Edits to an antibody Fv against an ArsR family transcriptional regulator

Target, a bacterial ArsR family transcriptional regulator: MPTMLPLLGQDACGLELARPAIEADAAEALALRVKALADPTRLRLLSIVAAAEAGEACVCDLTEPVGLSQPTVSHHLRVLTDAGFLERTKRGTWAYYRLVDGSLDALTARIAAI

Starting Fv, heavy and light variable domains: VH: QVQLQESGPGLVKPSETLSLTCTVSGFSISGNNWHWVRQAPGKGLEWLGVIFDDGFTYYNTPFTSRLTISVDTSKNQFSLKLSSVTAADTAVYYCARLGGSEGDHWGQGTLVTVSS VL: EIVLTQSPDFQSVTPKEKVTITCRASQSVRSGLHWYQQKPDQSPKLLIKHASTLLSGIPSRFSGSGSGTDFTLTINSLEAEDAATYYCQQTRRYPFTFGQGTKLEIK

Here is the predicted structure of the unmutated complex.
Amino acid sequence: MPTMLPLLGQDACGLELARPAIEADAAEALALRVKALADPTRLRLLSIVAAAEAGEACVCDLTEPVGLSQPTVSHHLRVLTDAGFLERTKRGTWAYYRLVDGSLDALTARIAAI
Amino acid sequence: QVQLQESGPGLVKPSETLSLTCTVSGFSISGNNWHWVRQAPGKGLEWLGVIFDDGFTYYNTPFTSRLTISVDTSKNQFSLKLSSVTAADTAVYYCARLGGSEGDHWGQGTLVTVSS
Amino acid sequence: EIVLTQSPDFQSVTPKEKVTITCRASQSVRSGLHWYQQKPDQSPKLLIKHASTLLSGIPSRFSGSGSGTDFTLTINSLEAEDAATYYCQQTRRYPFTFGQGTKLEIK
Repeated sequence: MPTMLPLLGQDACGLELARPAIEADAAEALALRVKALADPTRLRLLSIVAAAEAGEACVCDLTEPVGLSQPTVSHHLRVLTDAGFLERTKRGTWAYYRLVDGSLDALTARIAAI
Repeated sequence: QVQLQESGPGLVKPSETLSLTCTVSGFSISGNNWHWVRQAPGKGLEWLGVIFDDGFTYYNTPFTSRLTISVDTSKNQFSLKLSSVTAADTAVYYCARLGGSEGDHWGQGTLVTVSS
Repeated sequence: EIVLTQSPDFQSVTPKEKVTITCRASQSVRSGLHWYQQKPDQSPKLLIKHASTLLSGIPSRFSGSGSGTDFTLTINSLEAEDAATYYCQQTRRYPFTFGQGTKLEIK
């Protein structure tokens, strides 16, 4: 059974698709992930975390490289975490962040599939 | 206590579609990424694909034309369909939640035999 | 695709001895390399994530090291229960891949 948007007068709108287009919910989810990366500071934080020799970084070590206050850095890290690019682990009073493996590849694949 | 359990027919005829369901209990399927891995008898582990929390899928290259992974949030389940199977698709199939901060969660595995 | 090559394929080992298993990646996986143990008729069990982080409940005789392309799993004093097949896995790039496995037996 084909799934079609209800349209007034299908003869008047003759658009035909060679393959399914991205659905509205999927487009919203993708846009949220892209928005999370559309910021120079967040790109730098991701790069630093991904490049860390231990594979993770404490929030305490991220403020100096980007030259921002800890509350500002923590906000950016939360945006990246909520978008699925970072994983947060608390150790004592400090939060540690690690790049979610494969998350950037998955985003690239989603964009390419548009 | 998080549990994953595979279910589906253990015998599938060549050229037909292998269909499996993974039932997740003790944990919500929403907000997580779910994987399928298989292992042919006496062989190593082979990653098949993942479905992300937004419904996007990524399949291992040999399976891009034959594999479909889907989720049913109302049943807390995700599923695998592999079309046009041959004897080479005989394997134990595992569903898994990989990469959590607590480690992984794997199903017990279910053997699917492709035979006439 | 990133190919993981383990060495050795098979090893028969005396209890209490040190065992070393290596995994080489065809291109850098940074620290995105993980080690699994699988006993017959069981699901794989994650031992070490991100090259060197030991999972809770895993005996301290297990350790991992390496980054980039060369990784090592070490069992410092082998116990009889460690007889199993061991796999490395990379998650740096999709598709995720596993090494071919290393089977350990007790002499």

The site on the target comprised helical residues (Ala50, Ala51, Asp105, Ala106, Ala109, Arg110 and Ala113), strand residues (Glu87, Arg98 and Leu99) and loop residues (Ala52 to Gly55, Asp101 and Gly102). Antibody residues are marked heavy or light and numbered sequentially along each chain; unmarked residues belong to the target. All structures and changes in binding were computed, not measured.

In the starting model, heavy Phe52, Phe56 and Tyr58 of CDR-H2 covered the helical surface formed by Ala106, Ala109 and Arg110. Heavy Asp53 formed a salt bridge with Arg33, and heavy Asp54 with both Arg33 and Arg110. Light His50 lay against Arg98 and light Thr91 against Asp101, each with hydrogen bonding. Light Arg93 paired with Asp105, and light Tyr94 rested on Gly102 and Asp105. Each step edited the best design so far, called the incumbent, and was compared with it.

Step 1 put proline in place of heavy Asp54, histidine in place of light Arg30, phenylalanine in place of light Gly32 and asparagine in place of light Arg92. The variant ranked lower and was dropped. It could not be placed reliably on the target, so its contacts were unknown. Proline removed the charge that had paired with Arg33 and Arg110, a plausible cost. The replaced light residues had made little contact, although a phenyl ring may have been hard to fit where glycine had been.

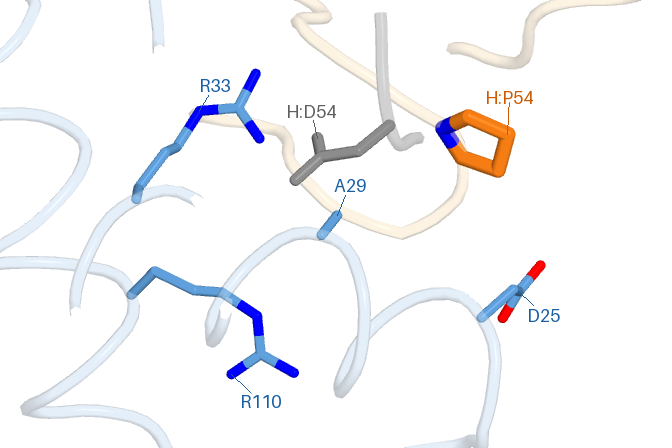
Proline (orange) in place of heavy Asp54 (gray), with target residues including Arg33 and Arg110 in blue. The close-ups each come from a single predicted structure, whose polar contacts are dashed; the text goes by what most predictions agree on, which may be fewer bonds.

Step 2 introduced glutamate in place of heavy Gly100, aspartate in place of light Ser31, tyrosine in place of light His34 and arginine in place of light Thr91. It ranked about the same, and the incumbent stayed. At positions that had only grazed the target, light Asp31 formed a salt bridge with Arg98 and light Tyr34 a hydrogen bond to Asp101. However, light Arg91 lost the threonine's hydrogen bonds to Asp101 and the Gly102 backbone, and heavy Glu100 brought negative charge near the acidic Glu87 and Asp101. Gains and losses may have cancelled.

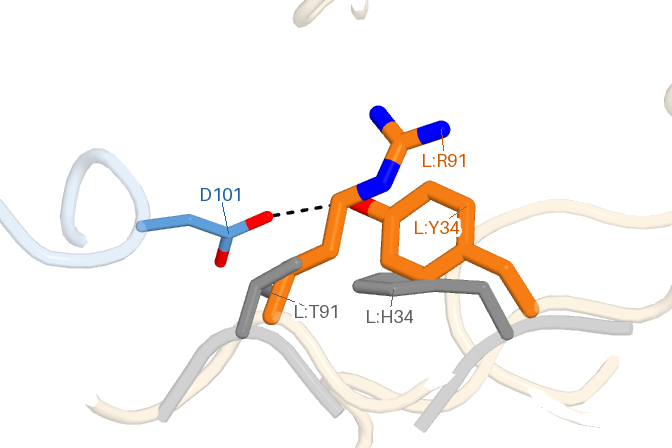
Arginine in place of light Thr91 and tyrosine in place of light His34, with target Asp101.

In step 3, tyrosine in place of light Arg30 and threonine in place of light Ser31 were predicted to improve binding, and both were carried forward. Light Tyr30, like the arginine, only brushed Ala50. Light Thr31 turned the serine's marginal contacts into packing on Gly55 and a hydrogen bond to Arg98, while light Arg92 gained a hydrogen bond to the Ala50 backbone. Threonine keeps a hydroxyl and adds a methyl group suited to lying against a glycine. It was the likelier contributor of these CDR-L1 edits, though neither was tested alone.

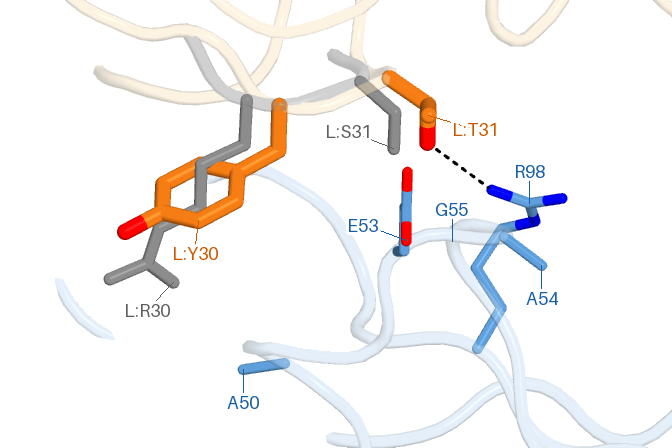
Threonine in place of light Ser31 and tyrosine in place of light Arg30, with target Ala50, Gly55 and Arg98.

Step 4 tried glutamine in place of light His50 and arginine in place of light Tyr94. The pair was predicted to weaken binding greatly and was discarded. No dependable model of the complex emerged. The edits removed rings that had lain against Arg98 and against Gly102 and Asp105, and flexible polar side chains may have been poor substitutes, even with an acidic residue near the new arginine.

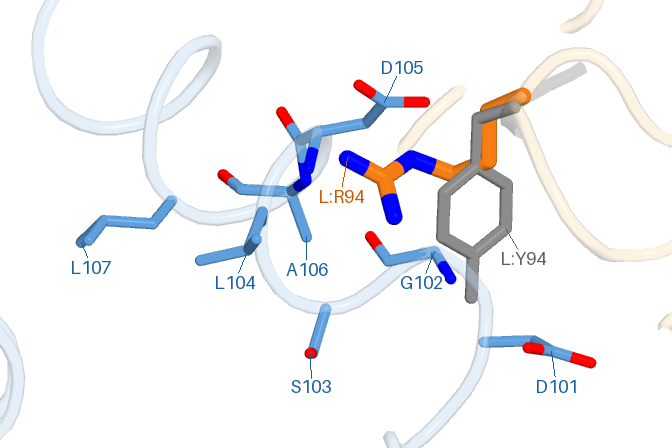
Arginine in place of light Tyr94, laid onto the earlier design's pose, with target Gly102, Asp105 and Ala106.

Step 5 made a single edit in CDR-L3, leucine in place of light Tyr94. This design ranked higher and became the incumbent. Leucine kept the packing on Gly102 and Asp105 and the backbone hydrogen bond to Asp105, and it also reached Ala106. Light Phe96 came to rest on Asp101, while light Thr31 slipped off Gly55. A nonpolar side chain appeared to suit this patch, with its small glycine and alanine, better than a phenol did.

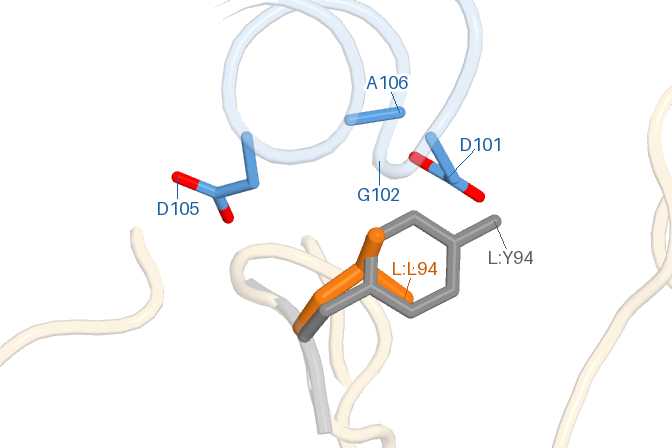
Leucine in place of light Tyr94, with target Asp101, Gly102, Asp105 and Ala106.

Step 6 put valine in place of heavy Phe52 and alanine in place of heavy Phe56. The result ranked far lower, so both phenylalanines stayed. Heavy Phe52 had covered Ala106, and heavy Phe56 had spanned Ala106, Ala109 and Arg110. The variant's position on the target was uncertain, but alanines protrude so little that shorter side chains probably could not reach this face of the helix.

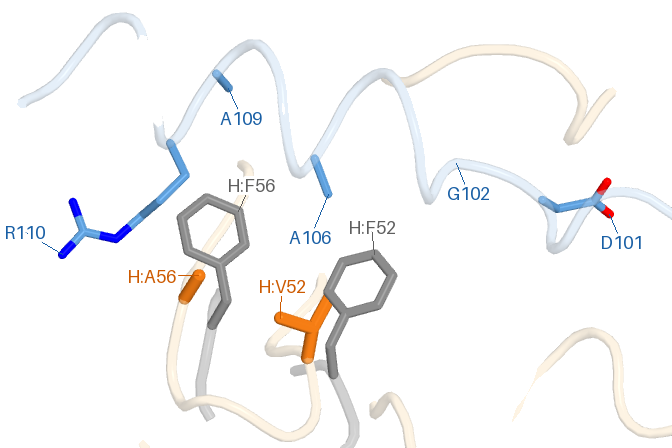
Alanine in place of heavy Phe56 and valine in place of heavy Phe52, with target Ala106, Ala109 and Arg110.

Step 7 combined serine in place of light Gly32 with leucine in place of light Phe96. Together they were predicted to strengthen binding, and both were kept. The glycine had made no lasting contact, whereas light Ser32 offered a hydrogen bond to Asp101. Light Leu96 gave up the ring's packing on that same aspartate. Light Thr31 returned to Gly55, and the backbones of light Arg92 and target Gly102 became hydrogen bonded. Asp101 may have preferred a hydroxyl to a phenyl neighbour, but the edits were not separated.

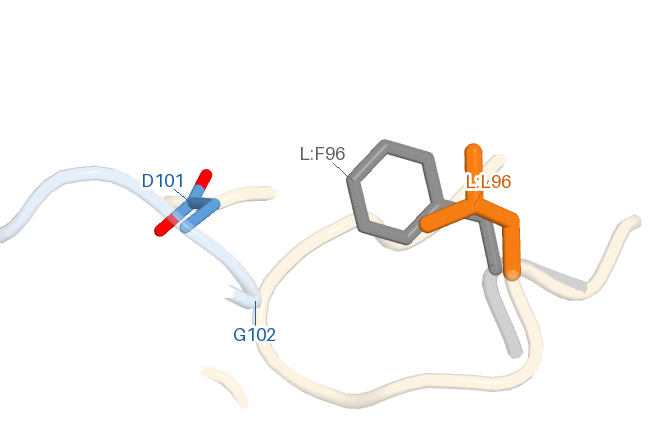
Leucine in place of light Phe96, with target Asp101 and Gly102.

In step 8, isoleucine in place of light Thr91 and tryptophan in place of light Leu94 were predicted to impair binding severely, and the incumbent stood. Isoleucine still lay against Asp101 but could not hydrogen bond to it, while tryptophan reproduced the leucine's contacts with Asp105 and Ala106. Heavy Asp53 and Asp54 lost their salt bridges with Arg33, and light Arg92 lost its backbone bond to Gly102. Pressing a hydrocarbon against a carboxylate without supplying another donor was a plausible cause, although this step could not apportion the loss.

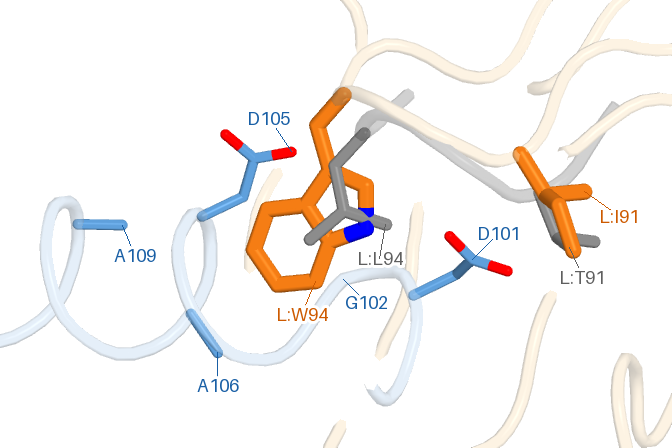
Tryptophan in place of light Leu94 and isoleucine in place of light Thr91, with target Asp101, Asp105 and Ala106.

Step 9 introduced tyrosine in place of heavy Phe52, histidine in place of light Ser32, aspartate in place of light His50 and tyrosine in place of light Leu94. The variant ranked far lower and was set aside, with no trustworthy bound arrangement to inspect. The replaced residues had between them engaged Arg98, Asp101, Asp105 and Ala106. Light Tyr94 reversed the favourable edit of step 5, but any of the others could have contributed.

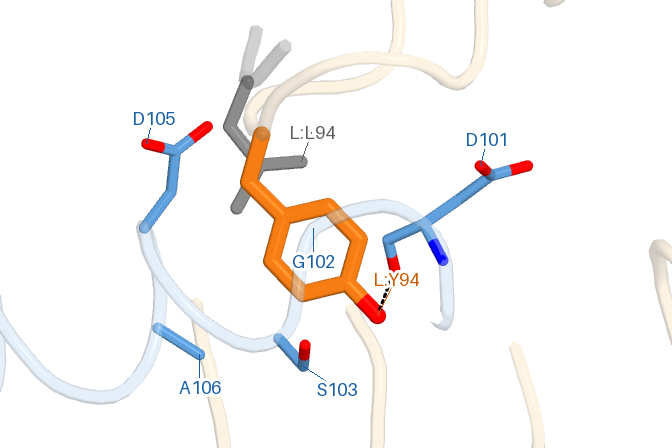
Tyrosine in place of light Leu94, with target Gly102, Asp105 and Ala106.

Step 10 tried serine in place of heavy Asp54, tyrosine in place of heavy Phe56, isoleucine in place of light Thr31 and glutamate in place of light Thr91. These edits were predicted to weaken binding sharply, and none was kept. The complex was too uncertain to yield contacts. Chemically, heavy Ser54 could not maintain the salt bridges with Arg33 and Arg110, light Ile31 lacked the hydroxyl for Arg98, and light Glu91 would probably have repelled Asp101.

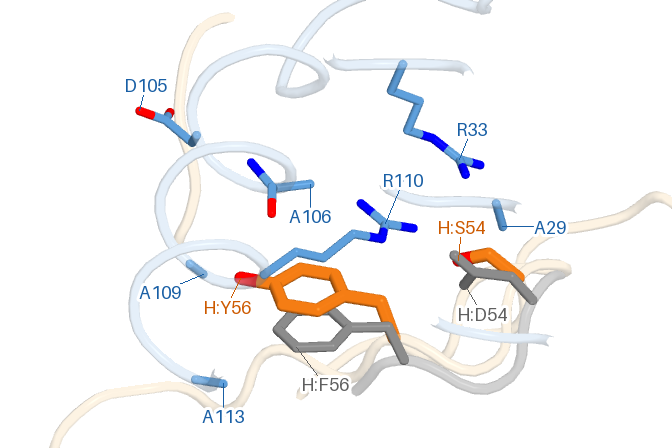
Tyrosine in place of heavy Phe56 and serine in place of heavy Asp54, laid onto the earlier design's pose, with target Arg33, Ala109 and Arg110.

Step 11 paired serine in place of heavy Asp54 with glutamine in place of light Arg93. It ranked far lower, leaving the incumbent unchanged. Each edit neutralised a salt bridge partner, the first for Arg33 and Arg110 and the second for Asp105. Lost charge complementarity was a reasonable explanation, though no reliable placement was available to confirm it.

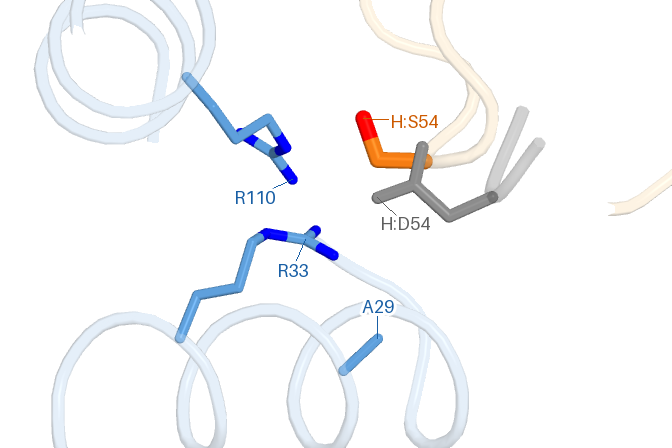
Serine in place of heavy Asp54, with target Ala29, Arg33 and Arg110.

Step 12 put asparagine in place of heavy Gly99, alanine in place of heavy Asp104, asparagine in place of light Tyr30 and tryptophan in place of light Leu94. The set was predicted to improve binding and was carried forward whole. Light Asn30 exchanged the tyrosine's packing on Ala51 for a hydrogen bond to the Ala52 backbone, and light Ser67, in the framework, bonded to the Glu53 backbone. Light Trp94 preserved the contacts with Asp105 and Ala106. Neither CDR-H3 position touched the target consistently, before or after.

Better engagement of the loop backbone may have driven the gain, but no edit was isolated. Light Arg92 left Leu99, and the Arg33 salt bridges disappeared again. Because both light Trp94 and the loss of those bridges were tolerated here, light Ile91 became the stronger suspect in step 8.

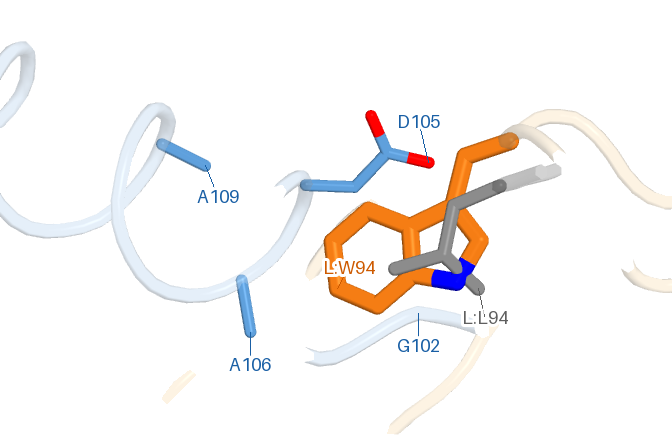
Tryptophan in place of light Leu94, with target Gly102, Asp105, Ala106 and Ala109.

Step 13 made a single edit, tyrosine in place of light Trp94. It ranked lower, and tryptophan was retained. Tyrosine kept the same contacts and added Gly102, while heavy Phe56 gained packing on Ala106 and light Arg93 on Asp105. The contacts did not explain the decline, but it agreed with step 5 in disfavouring tyrosine here.

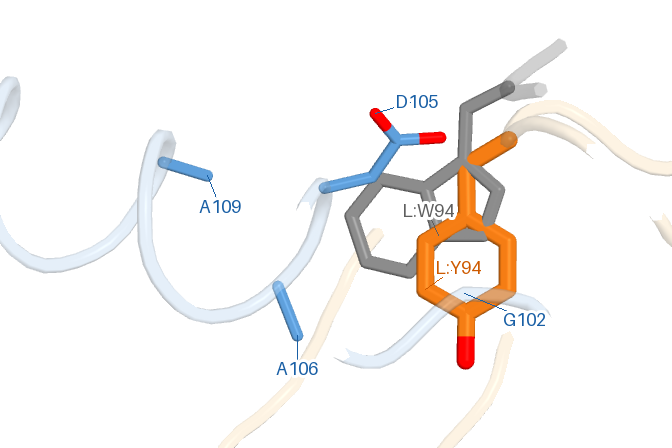
Tyrosine in place of light Trp94, with target Gly102, Asp105, Ala106 and Ala109.

In step 14, serine in place of heavy Gly103 and serine in place of light Thr31 were predicted to impair binding and were not adopted. The heavy position stayed out of regular contact. Light Ser31 bonded to the backbone of Glu53 and Ala54 but lost the threonine's packing on Ala54 and Gly55 and its hydrogen bond to Arg98. Light Asn30 and light Ser67 also lost their bonds to the loop. As in step 3, the methyl group seemed to help seat CDR-L1.

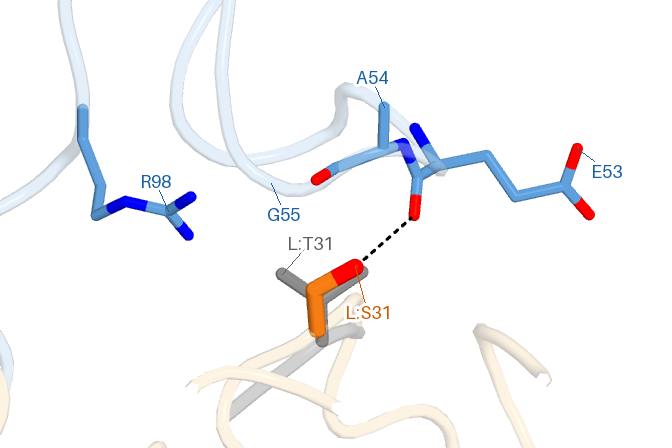
Serine in place of light Thr31, with target Glu53, Ala54, Gly55 and Arg98.

Step 15 introduced leucine in place of heavy Phe56, serine in place of light Thr31, and tyrosine in place of both light Arg92 and light Trp94. The variant ranked far lower and was rejected. The Fv shifted on the target. Heavy Leu56 lay on Arg33, Ala106 and Arg110 but missed Ala109, and heavy Asp54 switched from Arg110 to Arg33. Light Tyr92 lacked the arginine's bond to the Ala50 backbone, light Ser31 bonded to the Glu53 backbone instead of Arg98, and light Asn30 and light Ser67 released the loop. New contacts from light Tyr94 to Asp101 and Gly102 apparently did not compensate.

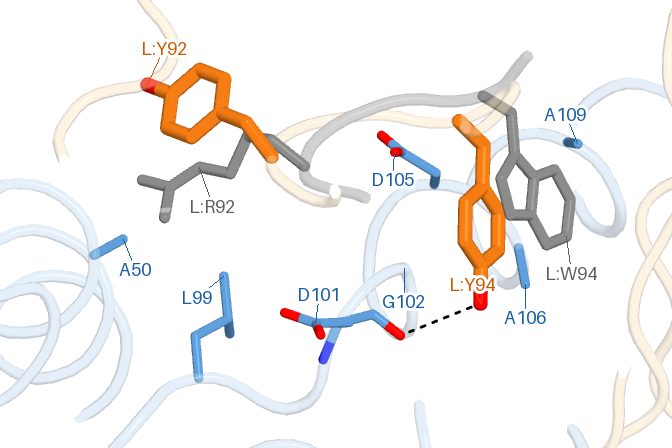
Tyrosine in place of light Trp94 and of light Arg92, with target Ala50, Asp101, Gly102 and Asp105.

The best design overall was that of step 12: VH: QVQLQESGPGLVKPSETLSLTCTVSGFSISGNNWHWVRQAPGKGLEWLGVIFDDGFTYYNTPFTSRLTISVDTSKNQFSLKLSSVTAADTAVYYCARLNGSEGAHWGQGTLVTVSS VL: EIVLTQSPDFQSVTPKEKVTITCRASQSVNTSLHWYQQKPDQSPKLLIKHASTLLSGIPSRFSGSGSGTDFTLTINSLEAEDAATYYCQQTRRWPLTFGQGTKLEIK

It ranked far higher than the start, and its interface was modelled with confidence. It differed from the start in carrying heavy Asn99 and Ala104 and light Asn30, Thr31, Ser32, Trp94 and Leu96.

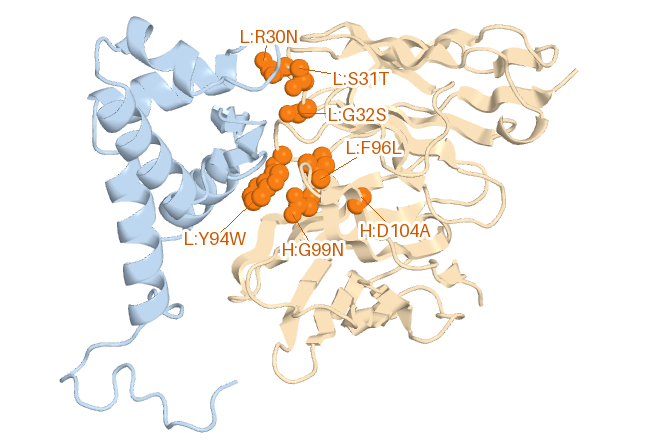
The final complex, with the target pale blue, the Fv pale orange and the side chains that differ from the start as orange spheres.

Against the target's helix, the predictions favoured large nonpolar side chains: heavy Phe52 and Phe56 over Ala106, Ala109 and Arg110, and tryptophan or leucine at light position 94 over Asp105 and Ala106. Beside them, acidic heavy Asp54 paired with Arg110, whereas bridges to Arg33 appeared dispensable. Along the loops they favoured small hydrogen-bonding residues, namely light Ser32 and Thr91 for Asp101, light Asn30 for the Ala52 backbone, and light Thr31 for Ala54, Gly55 and nearby Arg98. Light His50 on Arg98, light Arg92 at Ala50, light Ser67 at Glu53 and heavy Ser101 at Glu87 completed the interface. The clearest thing to avoid was tyrosine at light position 94. On the evidence of combined edits, the predictions also disfavoured shrinking the heavy phenylalanines, neutralising heavy Asp54 and light Arg93, replacing light Thr31 or light His50, and facing Asp101 with a hydrocarbon or acidic side chain at light position 91.